A computed design series against a cupredoxin family protein

The residue to look at first is a histidine, the H in a V-P-G-H stretch near the end of our target, a cupredoxin family protein from Pseudomonadota. Cupredoxins are small copper-binding proteins, and histidines are typical copper ligands. Every structure and every binding outcome I describe was computed, and none was measured at the bench.

Target sequence: MKHLLVASALMLVSLSSLASSSHGYAFGAPAEASQATRTIEVKLKDIAFDPASLQVKAGETVRFVLVNEGNLPHEFNLGSKAMHVEHQKEMIAMQGKLFTGHGGHEHHAANTVLLQPGQRGELTWTFSKSAPIEFACNVPGHYQAGMVGPITIE

Starting binder, a 77-residue minibinder: QKRYWEIYEGLPDEELVLIMGQLMKRRSRAFREKFAKYFVEAQRKLAEAEASGDEEARKEFRKIFKEFIDAYYKDQQ

Predicted structure:
Amino acid sequence: MKHLLVASALMLVSLSSLASSSHGYAFGAPAEASQATRTIEVKLKDIAFDPASLQVKAGETVRFVLVNEGNLPHEFNLGSKAMHVEHQKEMIAMQGKLFTGHGGHEHHAANTVLLQPGQRGELTWTFSKSAPIEFACNVPGHYQAGMVGPITIE
Amino acid sequence: QKRYWEIYEGLPDEELVLIMGQLMKRRSRAFREKFAKYFVEAQRKLAEAEASGDEEARKEFRKIFKEFIDAYYKDQQ
Repeated sequence: MKHLLVASALMLVSLSSLASSSHGYAFGAPAEASQATRTIEVKLKDIAFDPASLQVKAGETVRFVLVNEGNLPHEFNLGSKAMHVEHQKEMIAMQGKLFTGHGGHEHHAANTVLLQPGQRGELTWTFSKSAPIEFACNVPGHYQAGMVGPITIE
Repeated sequence: QKRYWEIYEGLPDEELVLIMGQLMKRRSRAFREKFAKYFVEAQRKLAEAEASGDEEARKEFRKIFKEFIDAYYKDQQ
């Protein structure tokens, strides 16, 4: 009897944690590379993206292949401007760890990839119709330097 | 010349790195590519200072930022 009550309490804590961490994205969801119908190469440079803008369709699954060609850590982060502004605060607080992480944001990395100099990575995303979003690097100072581009979702 | 640094001297380090980005954005892409080395050097030193509380790394960061400011205002392109 006591053990059943303890198990029930633990389940409630787990459900609360999952509900808190499982919030979706207004612009879609992460997906597997095998689901993608299109692949886009994105080069990350000091301090810019190539290409400088992206066009996708609502319902489309895109595989992004990412290459950091620069000498700084760089991020490929999908989100609204407000999400980027908020994430920049987190990145400033983690400044001492920027150069030592292998994808150092994996805990909140569903919509982002952090790449060390010379590193390659991937992000596969299924897009939903939404308000305008951006792809950006939120390494401190990089968004301000213009390392950000629009994503048009048709 | 040397007085331009005094405008920024009293600001927190994390604001200086954002300001470096803002100033670079106001210039051409050729300027940003030419001066990206200041960003690389400054950001490495700030990361060292933040990782260990190393005041010498923090002084080096500020020295690099000052050199960037001096170069920024002397650039003729």

That histidine is H142. Around it the target offers P140 and G141 in a loop, then Q144 and A145 in a helix. Beyond them lie I47, L72 and F99, which are greasy, and I92, Q95 and G96 on another helix. The binder meets this surface with its helices 2 and 3. Each mutant is compared with the parent, meaning the best design so far.

The first mutant carried A36M. Binder residue A36, on helix 3, sat near the target's D46 with little real contact. The swap was tolerated in the calculation, with predicted affinity about level, and the parent stayed as it was. M36 did pack against D46 and I47, so the longer side chain found surface. That contact probably added little because the site is at the edge.

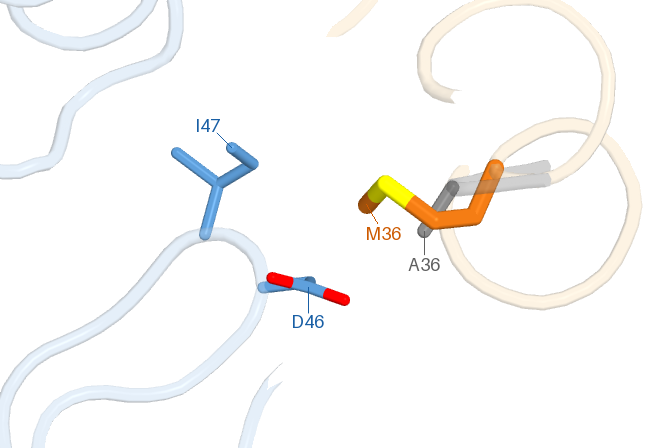
Close-up of A36M, with the old side chain in gray, the new one in orange and the target's D46 and I47 in blue. Each close-up shows one of several predicted models, with close polar atoms joined by dashes; only those that persist from model to model count as bonds in the text.

Next came Q22A, on helix 2, where Q22 packed against the target's Q144. Predicted affinity was essentially unchanged, and the parent was kept. A22 merely sat close to Q144 and A145. The glutamine's contact was apparently worth little, perhaps because it made no hydrogen bond there.

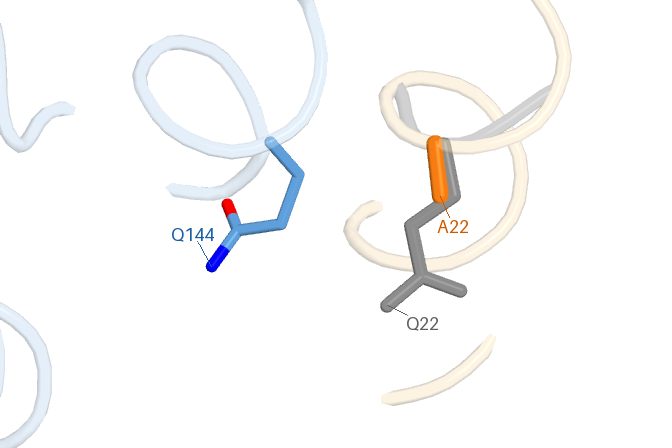
Close-up of Q22A beside the target's Q144.

The Q22A/F39Y/Q43S mutant changed three positions. Q22 packed on Q144. F39, on helix 3, lay against the target's I47, G141 and H142. Q43, one turn further on, packed on L72, and its side chain hydrogen-bonded to H142 and to the backbone of P140. The combination was predicted to be strongly damaging, and the parent was retained. The model gave no trustworthy pose, so new contacts can't be read. Since Q22A alone was neutral, suspicion falls on the other two swaps, which together put hydroxyls where a plain ring and a longer amide had been.

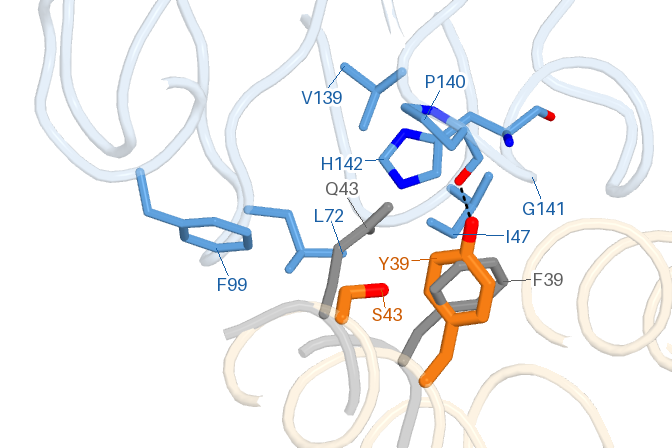
Close-up of F39Y and Q43S, with the target's I47, L72, F99, V139, P140, G141 and H142.

M24L was a single swap on helix 2, at a residue with no steady contact to the target. It was predicted to be advantageous, and L24 went into the new parent. L24 had no steady target contact either, so the contacts don't explain the gain.

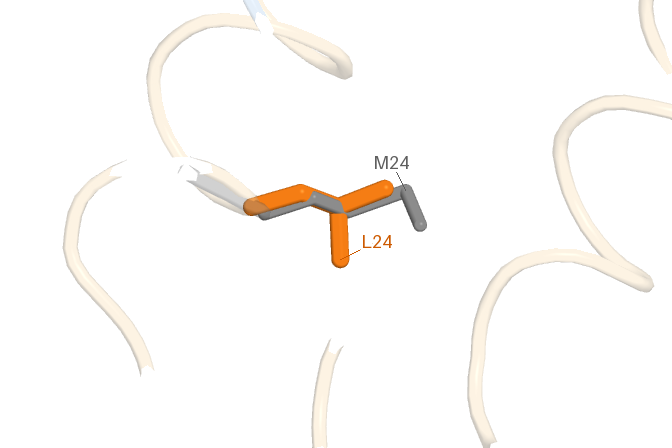
Close-up of M24L, where no target residue is close enough to be drawn.

R27F replaced a charged loop residue that also had no steady target contact. The calculation called it neutral, and the parent, with L24, stood. F27 reached nothing on the target. A few contacts shuffled elsewhere: binder G21 gained a backbone-to-backbone hydrogen bond with A145, while Q43 lost its packing on L72. With the changed side chain off the interface, a flat result is unsurprising.

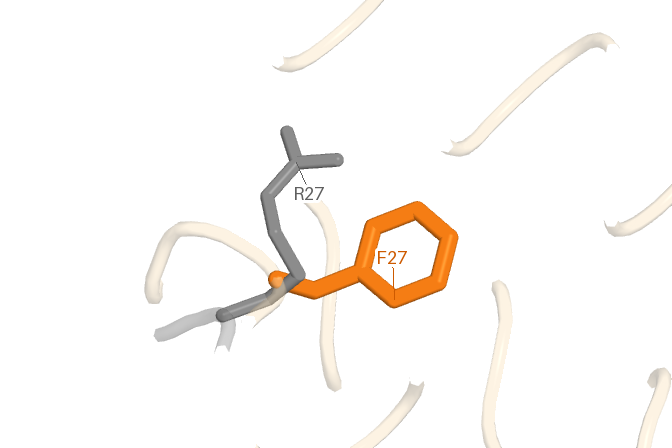
Close-up of R27F, where no target residue is close enough to be drawn.

The G21S/Q43D/A47T mutant went back to the contact face. G21 sat close to G141, Q144 and A145. Q43 packed on L72 and F99 and kept its hydrogen bonds to H142 and the P140 backbone, and A47 packed on F99. The set was heavily disfavored by the calculation, and the parent was unchanged. No reliable pose came back. One plausible contributor is Q43D, which puts a negative charge in place of a neutral amide, but the three swaps can't be separated.

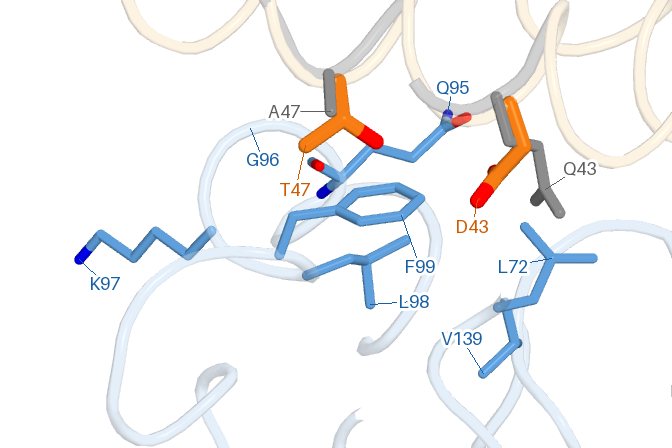
Close-up of Q43D and A47T, laid onto the earlier design's pose, with the target's L72, Q95, G96, K97, L98, F99 and V139.

E50D shortened an acid on helix 3 that packed on the target's Q95. Predicted affinity was lower, and the parent kept its glutamate. D50 came only loosely near Q95 and G96, and R44 lost its packing on F99. The charge was the same, so the likely fault is reach: aspartate is one carbon shorter.

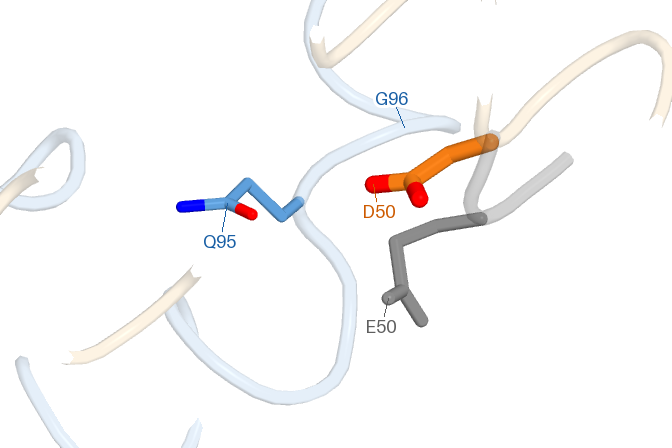
Close-up of E50D, with the target's Q95 and G96.

L18I/F39H/R44S came as a set. L18 packed on P140, and F39 on I47, G141 and H142. R44 packed on F99, and its side chain hydrogen-bonded to the backbone of N71. Predicted affinity fell sharply, and the parent held. I18 packed on P140 and Q144, and H39 kept I47 and G141 but dropped H142. S44 hovered near L72 and F99 without the hydrogen bond. Losing the long, charged arginine is a reasonable suspect, though the trial can't isolate it.

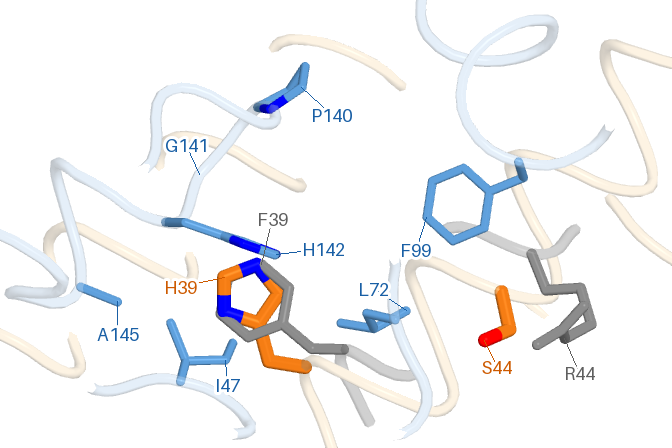
Close-up of F39H and R44S, with the target's I47, L72, F99, P140, G141, H142 and A145.

Q43N tested the helix 3 amide by itself. Q43 packed on L72 and F99 and hydrogen-bonded to H142 and the P140 backbone. The swap was predicted to be damaging, to a plain rather than a drastic degree, and glutamine stayed in the parent. N43 kept L72 and the bond to H142, but lost F99 and the bond to P140. The shorter side chain probably reached less well in this setting.

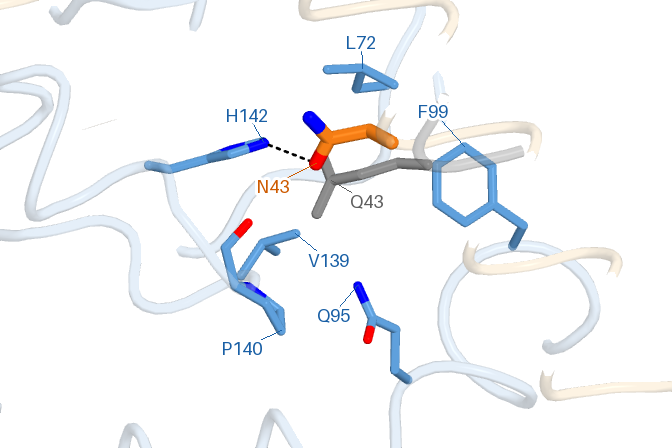
Close-up of Q43N, with the target's L72, Q95, F99, V139, P140 and H142.

E14M/Q43F/A51D spread along both helices. E14 packed on I92, Q43 held the contacts just described, and A51 packed on G96. The calculation strongly disfavored the mutant, and the parent was not replaced. M14 moved to F99, and D51 to T100. F43 still packed on L72 and F99, but both of its hydrogen bonds were gone, as was R44's bond to N71. A phenylalanine side chain can't form such bonds, which may account for part of the loss.

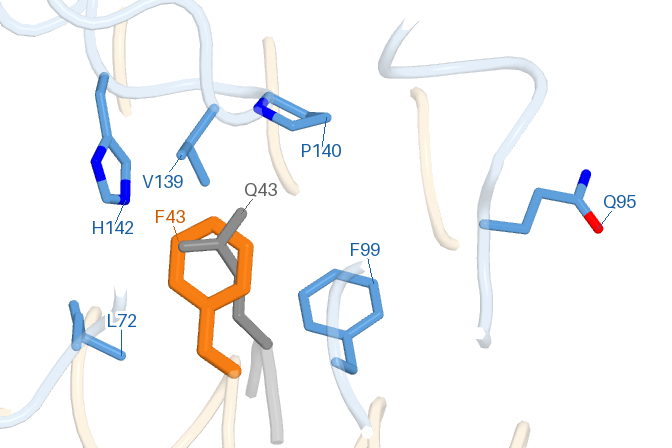
Close-up of Q43F, with the target's L72, Q95, F99, V139, P140 and H142.

K25G/F39M/Q43N brought asparagine back in company. K25, on helix 2, packed on Q144, A145 and G146. F39 packed on I47, G141 and H142, and Q43 made its packing contacts and two hydrogen bonds. This mutant was predicted to bind better, and all three swaps joined L24 in the new parent. M39 held the same three target residues as F39 had. N43 this time bonded to both H142 and the P140 backbone, while G25 only skimmed Q144 and A145. A145 also gained a backbone bond from G21, a side-chain bond from R32 and packing from L24. Perhaps less bulk at 25 let helix 2 sit closer, but the credit belongs to the set.

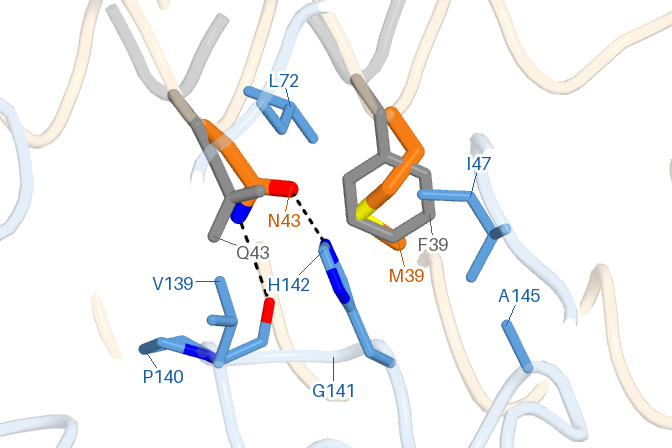
Close-up of Q43N and F39M, with the target's I47, L72, V139, P140, G141, H142 and A145.

L18A/L24M/L46Q altered three leucines. L18 packed on I92 and P140, L24 on A145, and L46, on helix 3, on Q95. Predicted affinity dropped a long way, and the parent kept its leucines. A18 was merely near Q144, and M24 merely near A145, while Q46 still packed on Q95. Lost greasy bulk against I92 and P140 is a likely part of the cost.

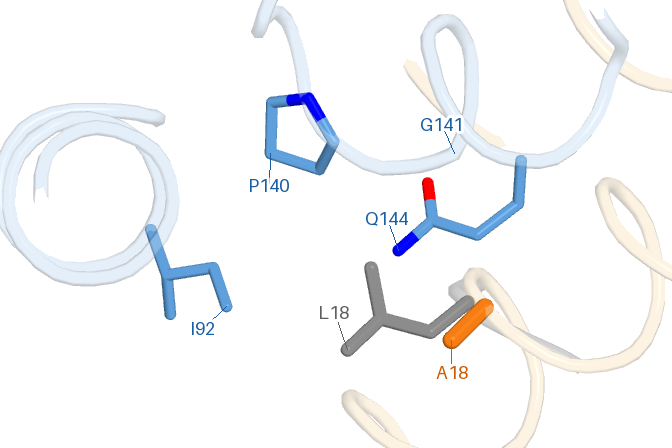
Close-up of L18A, with the target's I92, P140, G141 and Q144.

In G25Q/R44A/L46V, G25 was near Q144 and A145, R44 held the N71 backbone and packed on F99, and L46 packed on Q95. The combination was predicted to be severely damaging, and the parent remained. Q25 packed on Q144 and V46 on Q95, but A44 was left just close to F99. Alanine can't replace arginine's side-chain hydrogen bond, which probably mattered, though the other swaps may have too.

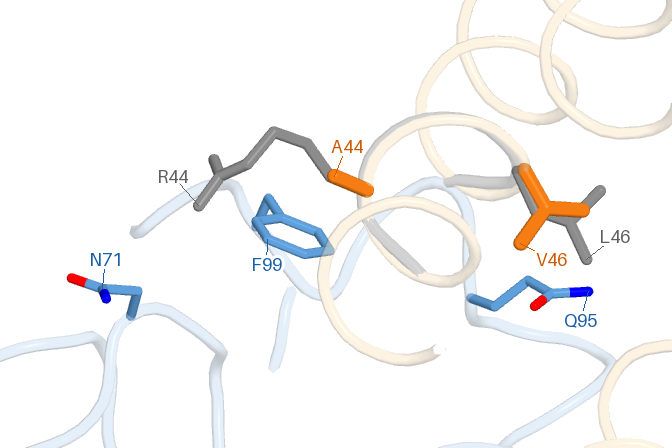
Close-up of R44A and L46V, with the target's N71, Q95 and F99.

E14R/A36V/A47N followed. E14 packed on I92, A36 sat loosely by D46 and I47, and A47 packed on F99. The calculation marked it far down, and the parent carried on. R14 turned to Q95, V36 packed on I47, and N47 stayed on F99. Elsewhere, V17 lost P140, M39 lost H142 and V40 lost L72. Such scattered losses suggest a poorer overall fit, but no single swap can be blamed.

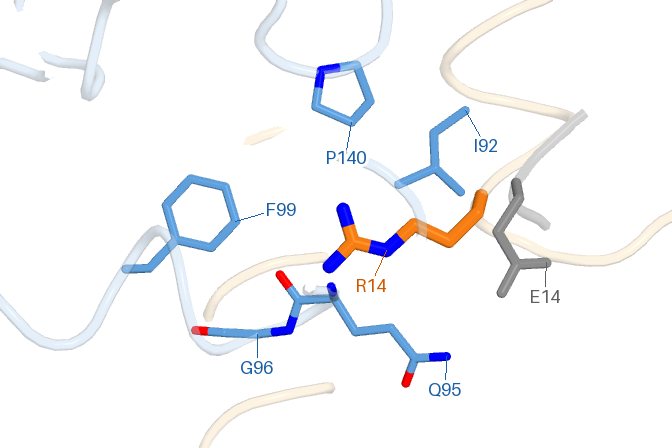
Close-up of E14R, with the target's I92, Q95, G96, F99 and P140.

A47V took position 47 alone, with A47 packed on F99. Predicted affinity was much lower, so alanine stayed. V47 actually touched more of the target, packing on Q95, G96 and F99. Yet R44 lost F99, and A51 lost G96. The extra bulk probably crowded its neighbors.

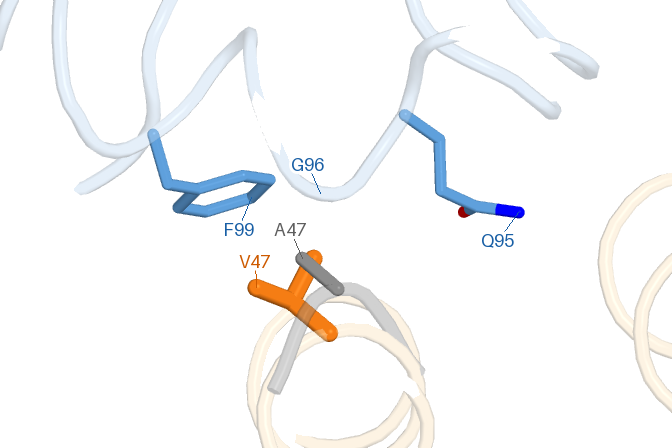
Close-up of A47V, with the target's Q95, G96 and F99.

M39K also stood alone, at the methionine resting on I47, G141 and H142. It was predicted to be highly damaging, and M39 was kept. No dependable pose emerged, so contacts are silent. A positive charge is a poor replacement for a nonpolar side chain beside I47, which is the likely reason.

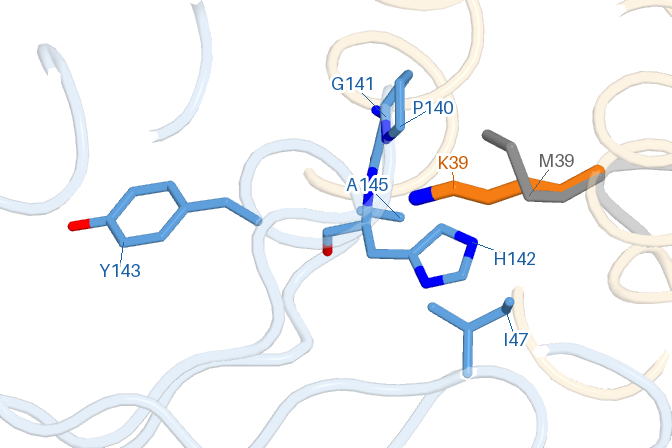
Close-up of M39K, laid onto the earlier design's pose, with the target's I47, P140, G141, H142, Y143 and A145.

V17I enlarged a helix 2 valine packed on P140. The swap was tolerated, with no real change in predicted affinity, and the parent kept V17. I17 packed on P140 just the same, as one might expect from two similar greasy side chains.

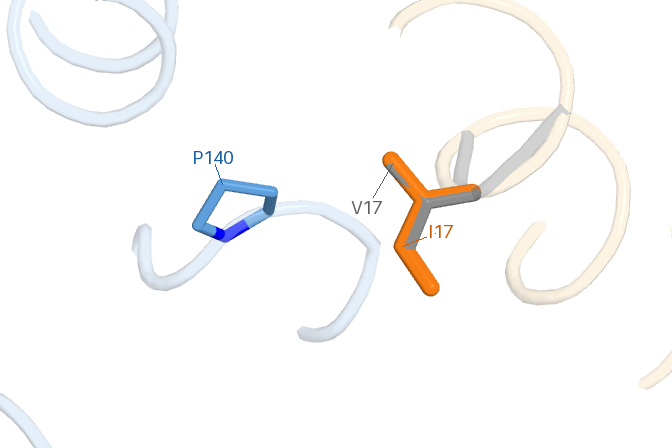
Close-up of V17I, with the target's P140.

The best design overall was therefore the parent carrying M24L, K25G, F39M and Q43N, and its predicted affinity was far higher than the starting binder's.

Final binder: QKRYWEIYEGLPDEELVLIMGQLLGRRSRAFREKFAKYMVEANRKLAEAEASGDEEARKEFRKIFKEFIDAYYKDQQ

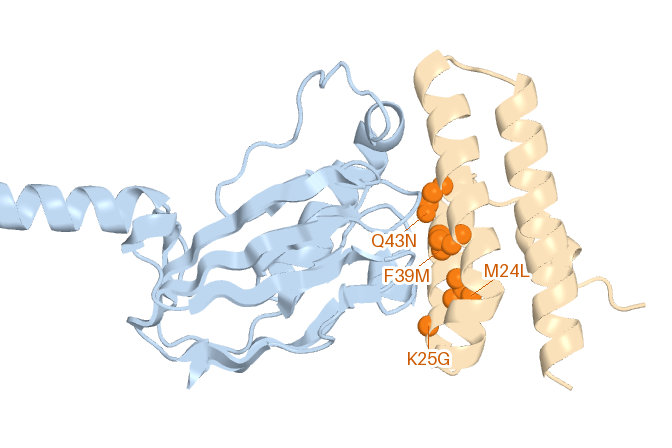
The whole final complex, with the target in pale blue, the binder in pale orange and the side chains that differ from the start as orange spheres.

So what do the predictions favor against this target? Around H142, they favor a nonpolar side chain at binder position 39, with methionine in the best design and lysine clearly disfavored. Position 43 seems to want a side-chain amide that can bond to H142 and the P140 backbone. Glutamine beat asparagine when tested alone, yet asparagine worked alongside K25G and F39M. Serine, aspartate and phenylalanine there appeared only in failing sets.

Near F99, position 47 is best kept as alanine, since valine alone was costly. Position 50 favors glutamate's reach to Q95 over aspartate's. R44 looks valuable for its bond to the N71 backbone, and L18 for its packing on I92 and P140, but both were tested only in combinations. Leucine at 24 was favored by itself, for reasons the contacts don't show. Glycine at 25 came in with a favorable set, so its own share is unknown. Positions 17, 22, 27 and 36 each tolerated the single swap tried. The main things to avoid are charge against the greasy patch at 39, added bulk at 47, and trading away the polar side chains that reach the target's backbone.